Client: My target is a DUF721 domain-containing protein from Deferribacter, possibly just one domain of it.

Target sequence: MKRVSDILESAFSKSVYNTLAISKSWKCVVGDFIASSTIPTMIKNKVLYIGVSDHILKNELYYMKDEIIEKLKVKGFDVDDVKFFLSYNIPVDKVRKVSREISDKEREVVDRYSKIIKDEGLREKFRNAMLGFFSRYSLADFINDNLDIE

Starting minibinder: SDDLKAALKILEKFIKIEEKHTNSEYLEIMAKEFAKLLKAYEKHKNPKDKKEYIKLLSIYLDFFTDIIKNN

Predicted structure:
Amino acid sequence: MKRVSDILESAFSKSVYNTLAISKSWKCVVGDFIASSTIPTMIKNKVLYIGVSDHILKNELYYMKDEIIEKLKVKGFDVDDVKFFLSYNIPVDKVRKVSREISDKEREVVDRYSKIIKDEGLREKFRNAMLGFFSRYSLADFINDNLDIE
Amino acid sequence: SDDLKAALKILEKFIKIEEKHTNSEYLEIMAKEFAKLLKAYEKHKNPKDKKEYIKLLSIYLDFFTDIIKNN
Repeated sequence: MKRVSDILESAFSKSVYNTLAISKSWKCVVGDFIASSTIPTMIKNKVLYIGVSDHILKNELYYMKDEIIEKLKVKGFDVDDVKFFLSYNIPVDKVRKVSREISDKEREVVDRYSKIIKDEGLREKFRNAMLGFFSRYSLADFINDNLDIE
Repeated sequence: SDDLKAALKILEKFIKIEEKHTNSEYLEIMAKEFAKLLKAYEKHKNPKDKKEYIKLLSIYLDFFTDIIKNN
């Protein structure tokens, strides 16, 4: 039976690791203007997939492909190619979604589920993710989704 | 003893709800990759691997938090 570390080093787990590392450096790689309308989404087989919010920008970025790859390699990322796809819901820099107030009941849910997490660092990150979620979605949205939570 | 399983399942639900409401191809890909992680966790319950799962879950949580705050 393979160890968890062997599975986590598989293409999809390594893809998540590399994508998050690239995401943290993305403004430095492409500059503020491009970064505001794009998002690196995943790496698979050394190909970085980049979501782009605008047809015109997607076409312009295609001609910048080699420059983007070169900058990524200078920053130490192992990327051989980039591919662009159109996405309508990429975060746009400086455009903030409407936040809702988080109710007392939603805060109780956050505290209750966060306390389950034994690792203190992970617990804080989990708490922040839940607060972020409830700044967009209500408790009813969470409960009424038909995804199974065991 | 399965606090990580609970966290993984809740985060999976967060990702799918965000994907559903944004119709984002990126989040669809992320949800599929995360489901594979959950399946791997459920099959390989070696206590010595827990640190690696904590690392990965931390990365997914940071990424989701960045997405939800910037959308």

How does this design sit?

Consultant: All the structures and outcomes we discuss are computed predictions, not laboratory measurements. The binder has three helices. The first lays I10, F14 and I17 against a largely aromatic target patch that includes F126, F133 and F142. The second reaches target T41 and F12. The third runs past target L20 and L122, with binder D62 forming a salt bridge to target K125. Each step is compared with the parent sequence, meaning the best design so far.

Client: What does I17->V + L57->R + I68->Y do?

Consultant: It is predicted to impair binding severely, leaving no reliable placement for the binder. In the parent sequence, I17 meets the target's aromatic patch, L57 meets target L122, and I68 lies against target G132 and R136. Lost nonpolar surface, a charge beside leucine or a crowded ring could each be responsible.

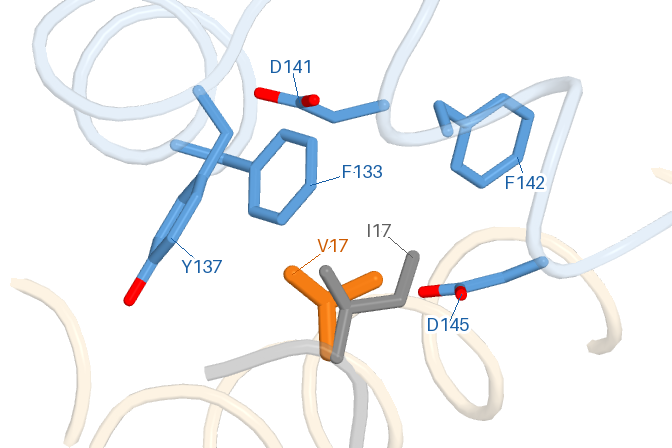
I17->V near target F133, Y137 and F142, with the old side chain gray, the new one orange and target residues blue. Only one of the repeated predictions is pictured each time, with dashes for its possible hydrogen bonds; a bond that most other predictions lack is treated as absent in the text.

Client: And F63->L?

Consultant: The modelled interface improves, and this becomes the parent sequence. Both side chains reach from helix 3 to target L20, so the contacts alone don't explain the gain. Leucine may fit that spot more easily than a rigid ring.

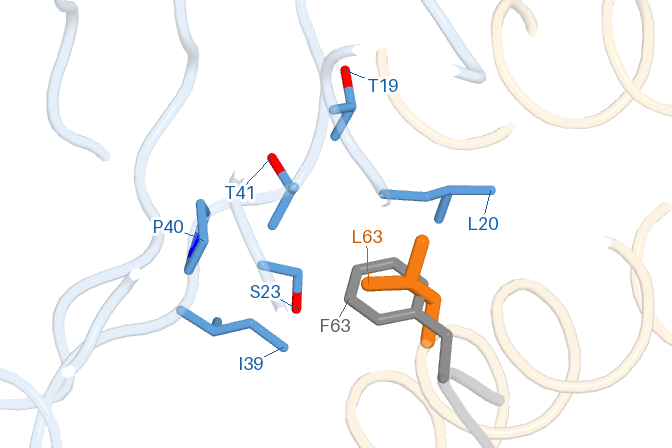
F63->L with target T19, L20 and S23.

Client: What about F14->L?

Consultant: Predicted binding is about the same, so the swap is not kept. Leucine retains the ring's contacts with target M130, F133 and F142, which suggests that this helix 1 position doesn't require an aromatic side chain.

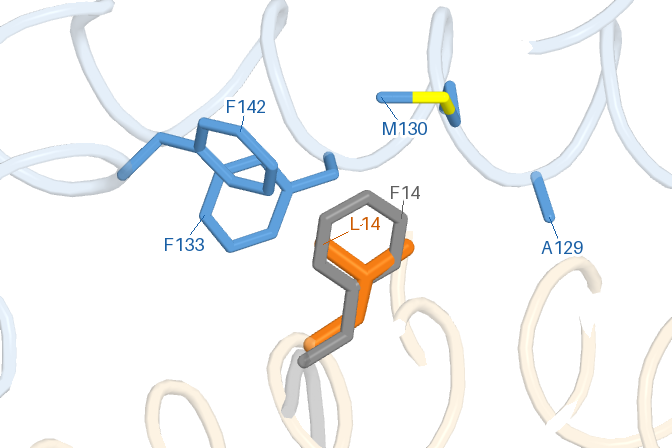
F14->L among target M130, F133 and F142.

Client: How does I17->E + K20->I + Y26->S fare?

Consultant: It is strongly disfavored by the calculation, and no dependable bound arrangement emerges. Binder I17 had rested against target F133 and Y137, and Y26 against target T41 and M42, while K20 had no regular partner. Putting a carboxylate against aromatic rings is plausibly costly, as is removing the tyrosine ring, but their effects can't be separated.

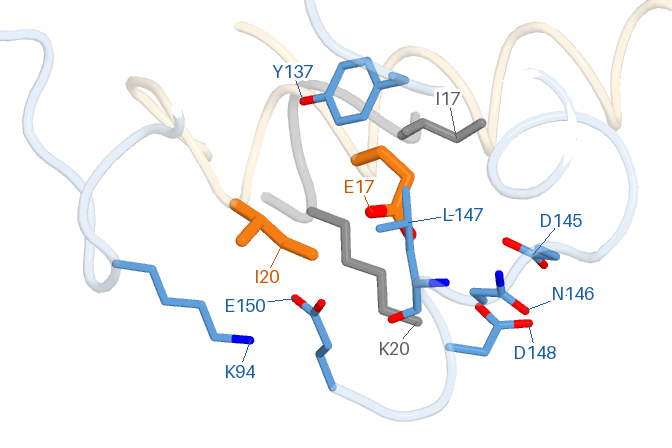
I17->E and K20->I laid onto the earlier pose, near target Y137, D145 and L147.

Client: Suppose we take F14->L + M30->V + L56->K.

Consultant: That design is predicted to bind more tightly, and all three swaps enter the parent sequence. L14 keeps the same partners, and position 30 has no consistent target contact either way. L56 only grazed target L20, whereas K56 lies against target F12, perhaps using its hydrocarbon stem. Elsewhere, binder E25 gains a hydrogen bond to target S87, and I29 meets target T41. F14->L was neutral alone, so the gain probably involves the other swaps or the combination.

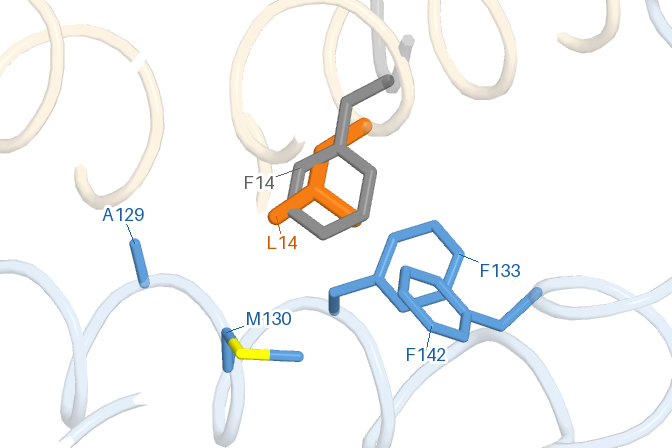
F14->L beside target A129, M130, F133 and F142.

Client: What happens with I29->E + D62->E + K69->E?

Consultant: The calculation shows little preference, so the parent sequence stands. E62 preserves the salt bridge to target K125, suggesting that either acid can reach. E29 gives up target T41 and just brushes target M42, while position 69 stays at the fringe near target R136.

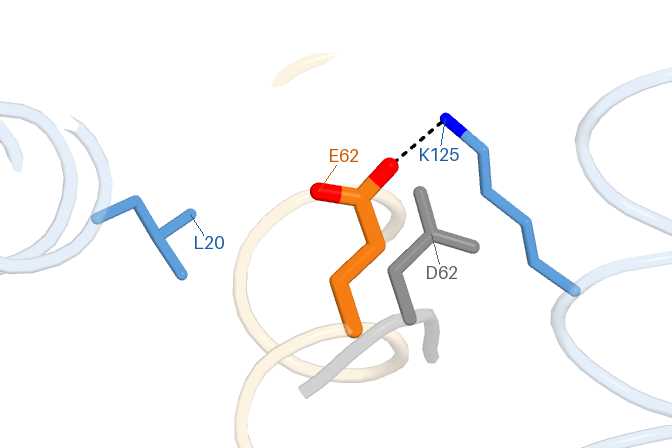
D62->E with target L20 and K125.

Client: And Y41->R + S58->M + L61->I?

Consultant: The modelled interface deteriorates sharply. L61 contacted target L122, K125 and F126, but I61 retains only K125, while the longer M58 spreads onto target G121 and L122. The binder shifts, and its D3 loses a hydrogen bond to the backbone of target K118. Reshaping this face of helix 3 may unseat it, though R41 could contribute even without touching the target.

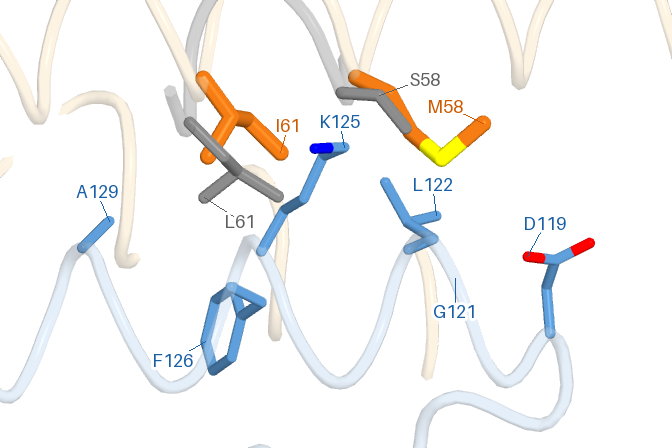
L61->I and S58->M near target G121, L122, K125 and F126.

Client: What does H21->K bring?

Consultant: Predicted binding is essentially unchanged, and H21 stays. Lysine keeps the contact with target Y137 and adds a salt bridge to target D141, but other contacts go, including binder I17's with that tyrosine. An exposed ion pair may also gain little over contact with water.

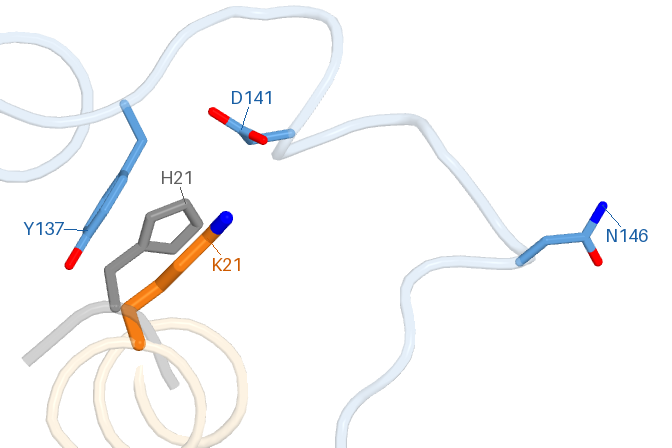
H21->K beside target Y137 and D141.

Client: How about K16->R + L37->Y + I67->V?

Consultant: This variant is predicted to bind much more weakly. Y37 still meets target F12, as leucine did, R16 skims target L147, and position 67 has no stable partner before or after. Binder D3 loses contact with target I117 and K118, but the contacts don't clearly account for so large a drop.

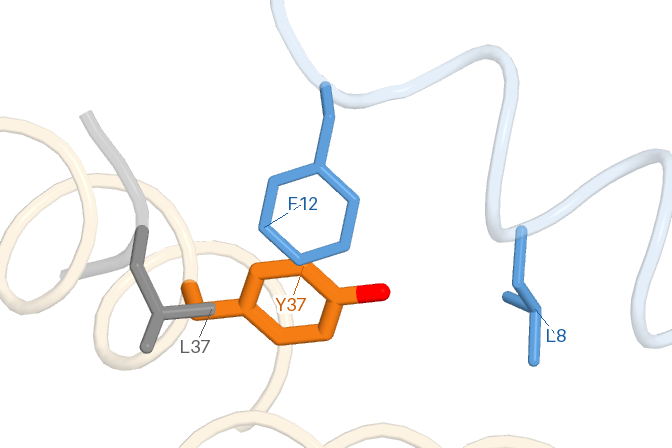
L37->Y with target L8 and F12.

Client: Where does K16->S + S24->A + I54->A leave us?

Consultant: About level in the calculation, so nothing carries forward. Positions 16 and 24 are marginal to the interface. I54 lay against target D119 and L122, and alanine hardly reaches the latter, so bulk there appears dispensable.

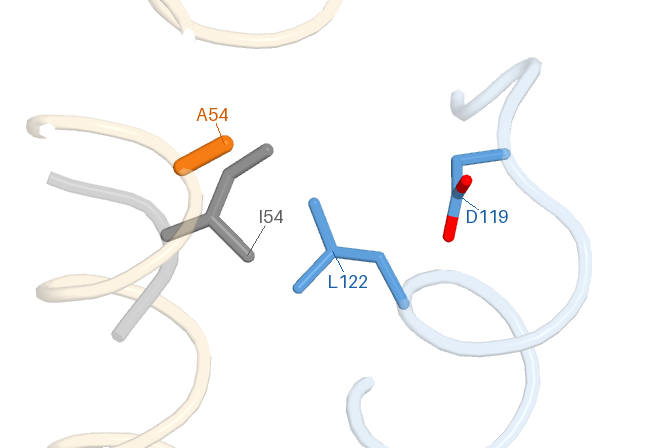
I54->A near target D119 and L122.

Client: What about Y41->R by itself?

Consultant: It is predicted to impair binding. Neither residue makes a lasting target contact, so the cause may be indirect, perhaps in how tyrosine supports the binder's own helices. The drop is smaller than with S58->M + L61->I included, suggesting that pair added harm of its own.

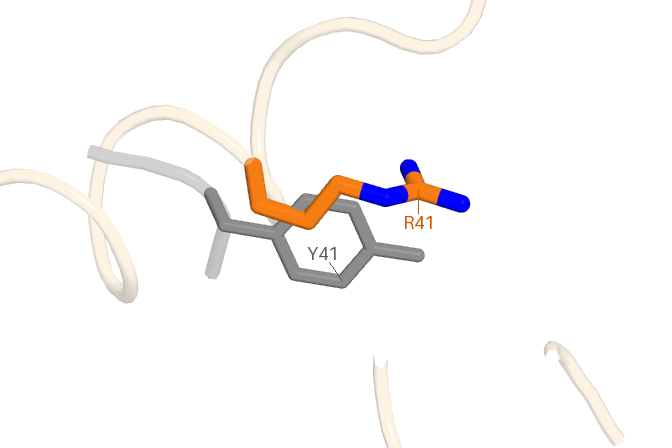
Y41->R, with no target residue close enough to be drawn.

Client: And I17->T + K20->R + Y26->L?

Consultant: That step is disfavored by the calculation. T17 still meets target F133 and Y137 but loses target L147, and R20 has no steady partner. Y26 contacted target T19, I39 and T41 and hydrogen-bonded to target S23; leucine contacts target T19 and L20 and cannot make that bond. Either the more polar position 17 or the missing tyrosine could explain the loss.

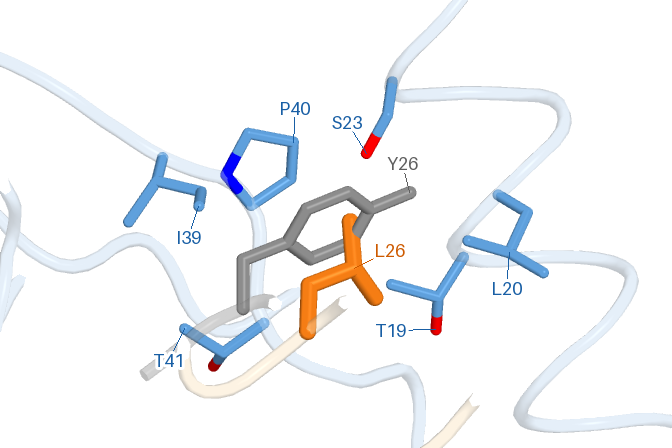
Y26->L among target T19, L20, S23, I39 and T41.

Client: What is the effect of I54->K?

Consultant: Modelled binding hardly moves, and I54 remains. Lysine keeps the contact with target L122 but forms no salt bridge with nearby target D119. Together with the alanine variant, this points to a tolerant position.

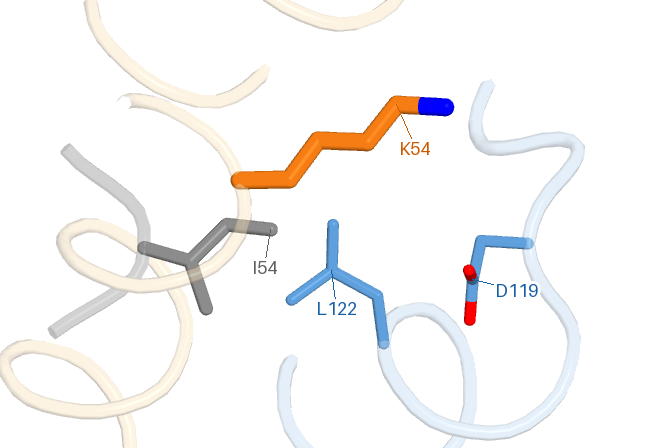
I54->K beside target D119 and L122.

Client: How does S24->P + E25->V + I54->V come out?

Consultant: The modelled interface deteriorates. V25 trades the hydrogen bond to target S87 for contacts with target S23, I39 and P40. P24 loses a faint contact with target N89, and V54 only skirts target D119 and L122. That hydrogen bond also disappears in neutral steps, so it is a poor explanation alone. Proline and valine might instead distort the entry into helix 2.

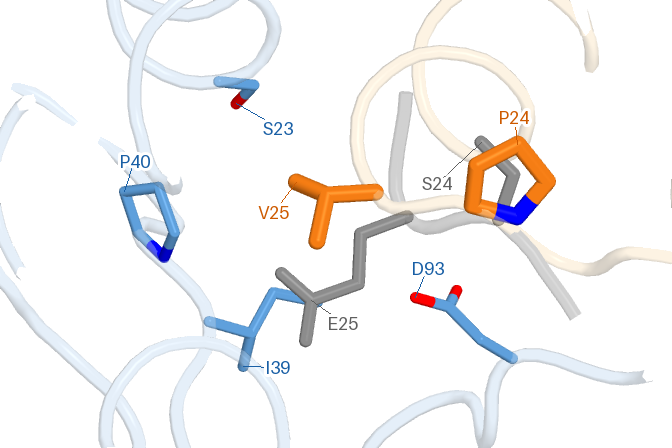
E25->V and S24->P near target S23, I39 and P40, with the old binder laid onto the new pose.

Client: And L14->N?

Consultant: It is predicted to impair binding drastically, with no trustworthy pose left. Leucine sat among target M130, F133 and F142. Asparagine is similar in size, but its amide would probably shed water there without finding hydrogen-bond partners. Since phenylalanine and leucine both serve, nonpolar character seems to be the requirement.

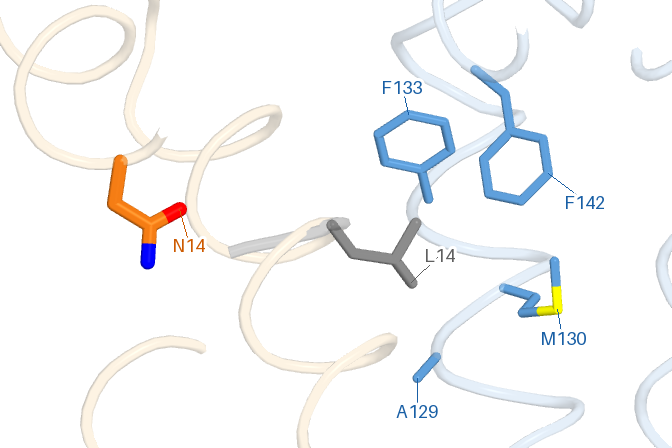
L14->N laid onto the earlier pose, among target M130, F133 and F142.

Client: What comes of S1->E + Y26->W + L37->Y?

Consultant: The calculation disfavors it heavily. E1 loses a glancing contact with target K118. W26 hydrogen-bonds to the backbone of target T41 but gives up target S23 and I39, and Y37 no longer holds target F12. Both steps containing L37->Y fall steeply, which makes it a suspect, though neither isolates it.

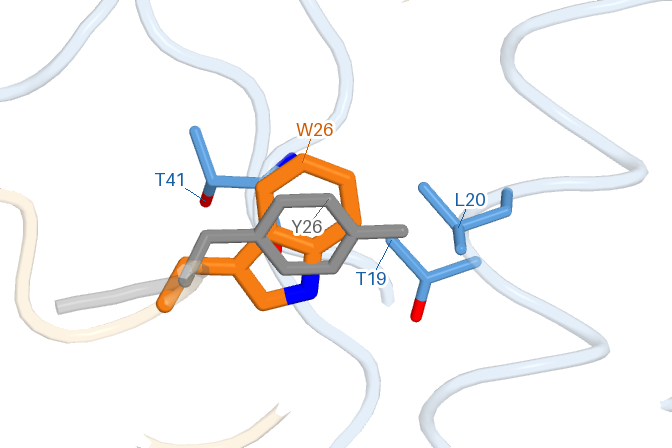
Y26->W near target T19, L20 and T41, with the old binder laid onto the new pose.

Client: And K16->R alone?

Consultant: It makes no clear difference to predicted binding and isn't adopted. Lysine had no regular partner, and arginine merely grazes target L147. The steep loss with K16->R + L37->Y + I67->V therefore more likely involves position 37, position 67 or both.

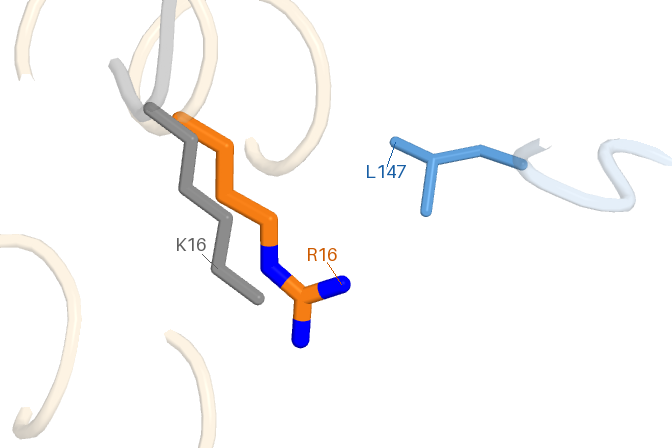
K16->R beside target L147.

Client: Which design is best overall?

Consultant: The one carrying F14->L + M30->V + L56->K + F63->L. It is predicted to bind more tightly than the start, with a confidently modelled interface.

Final sequence: SDDLKAALKILEKLIKIEEKHTNSEYLEIVAKEFAKLLKAYEKHKNPKDKKEYIKKLSIYLDLFTDIIKNN

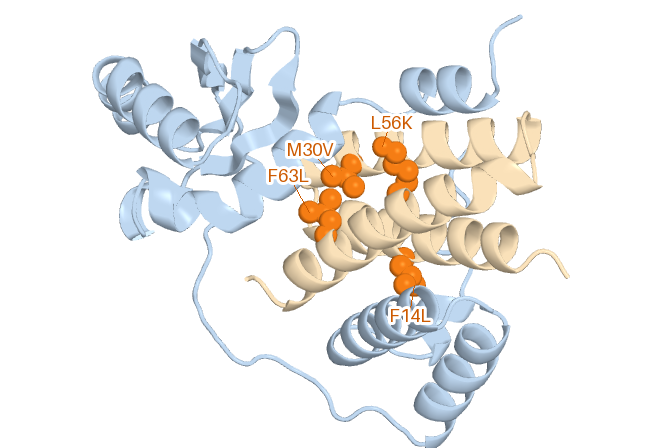
The final complex, with the target pale blue, the binder pale orange and side chains that differ from the start as orange spheres.

Client: So what does this target want from a binder?

Consultant: The predictions favor a nonpolar helix 1 face, with I10, L14 and I17 covering the target patch around F126, M130, F133 and F142. Position 14 is the clearest case, accepting leucine or phenylalanine but not asparagine. On helix 3, they favor leucine over phenylalanine at 63, against target L20. The best design also keeps L57 and L61 against target L122, an acid at 62 beside target K125, and K56 and L37 against target F12, while Y26 offers a ring to target I39 and a hydrogen bond to target S23.

Every step replacing binder I17, Y26, L37, L57 or L61 is disfavored, so keeping them is prudent, although that evidence comes from combined swaps. Arginine at 41 is also best avoided, despite lying off the interface. Binder positions 16, 21 and 54 appear more forgiving, but the added salt bridge at 21 brings no predicted gain.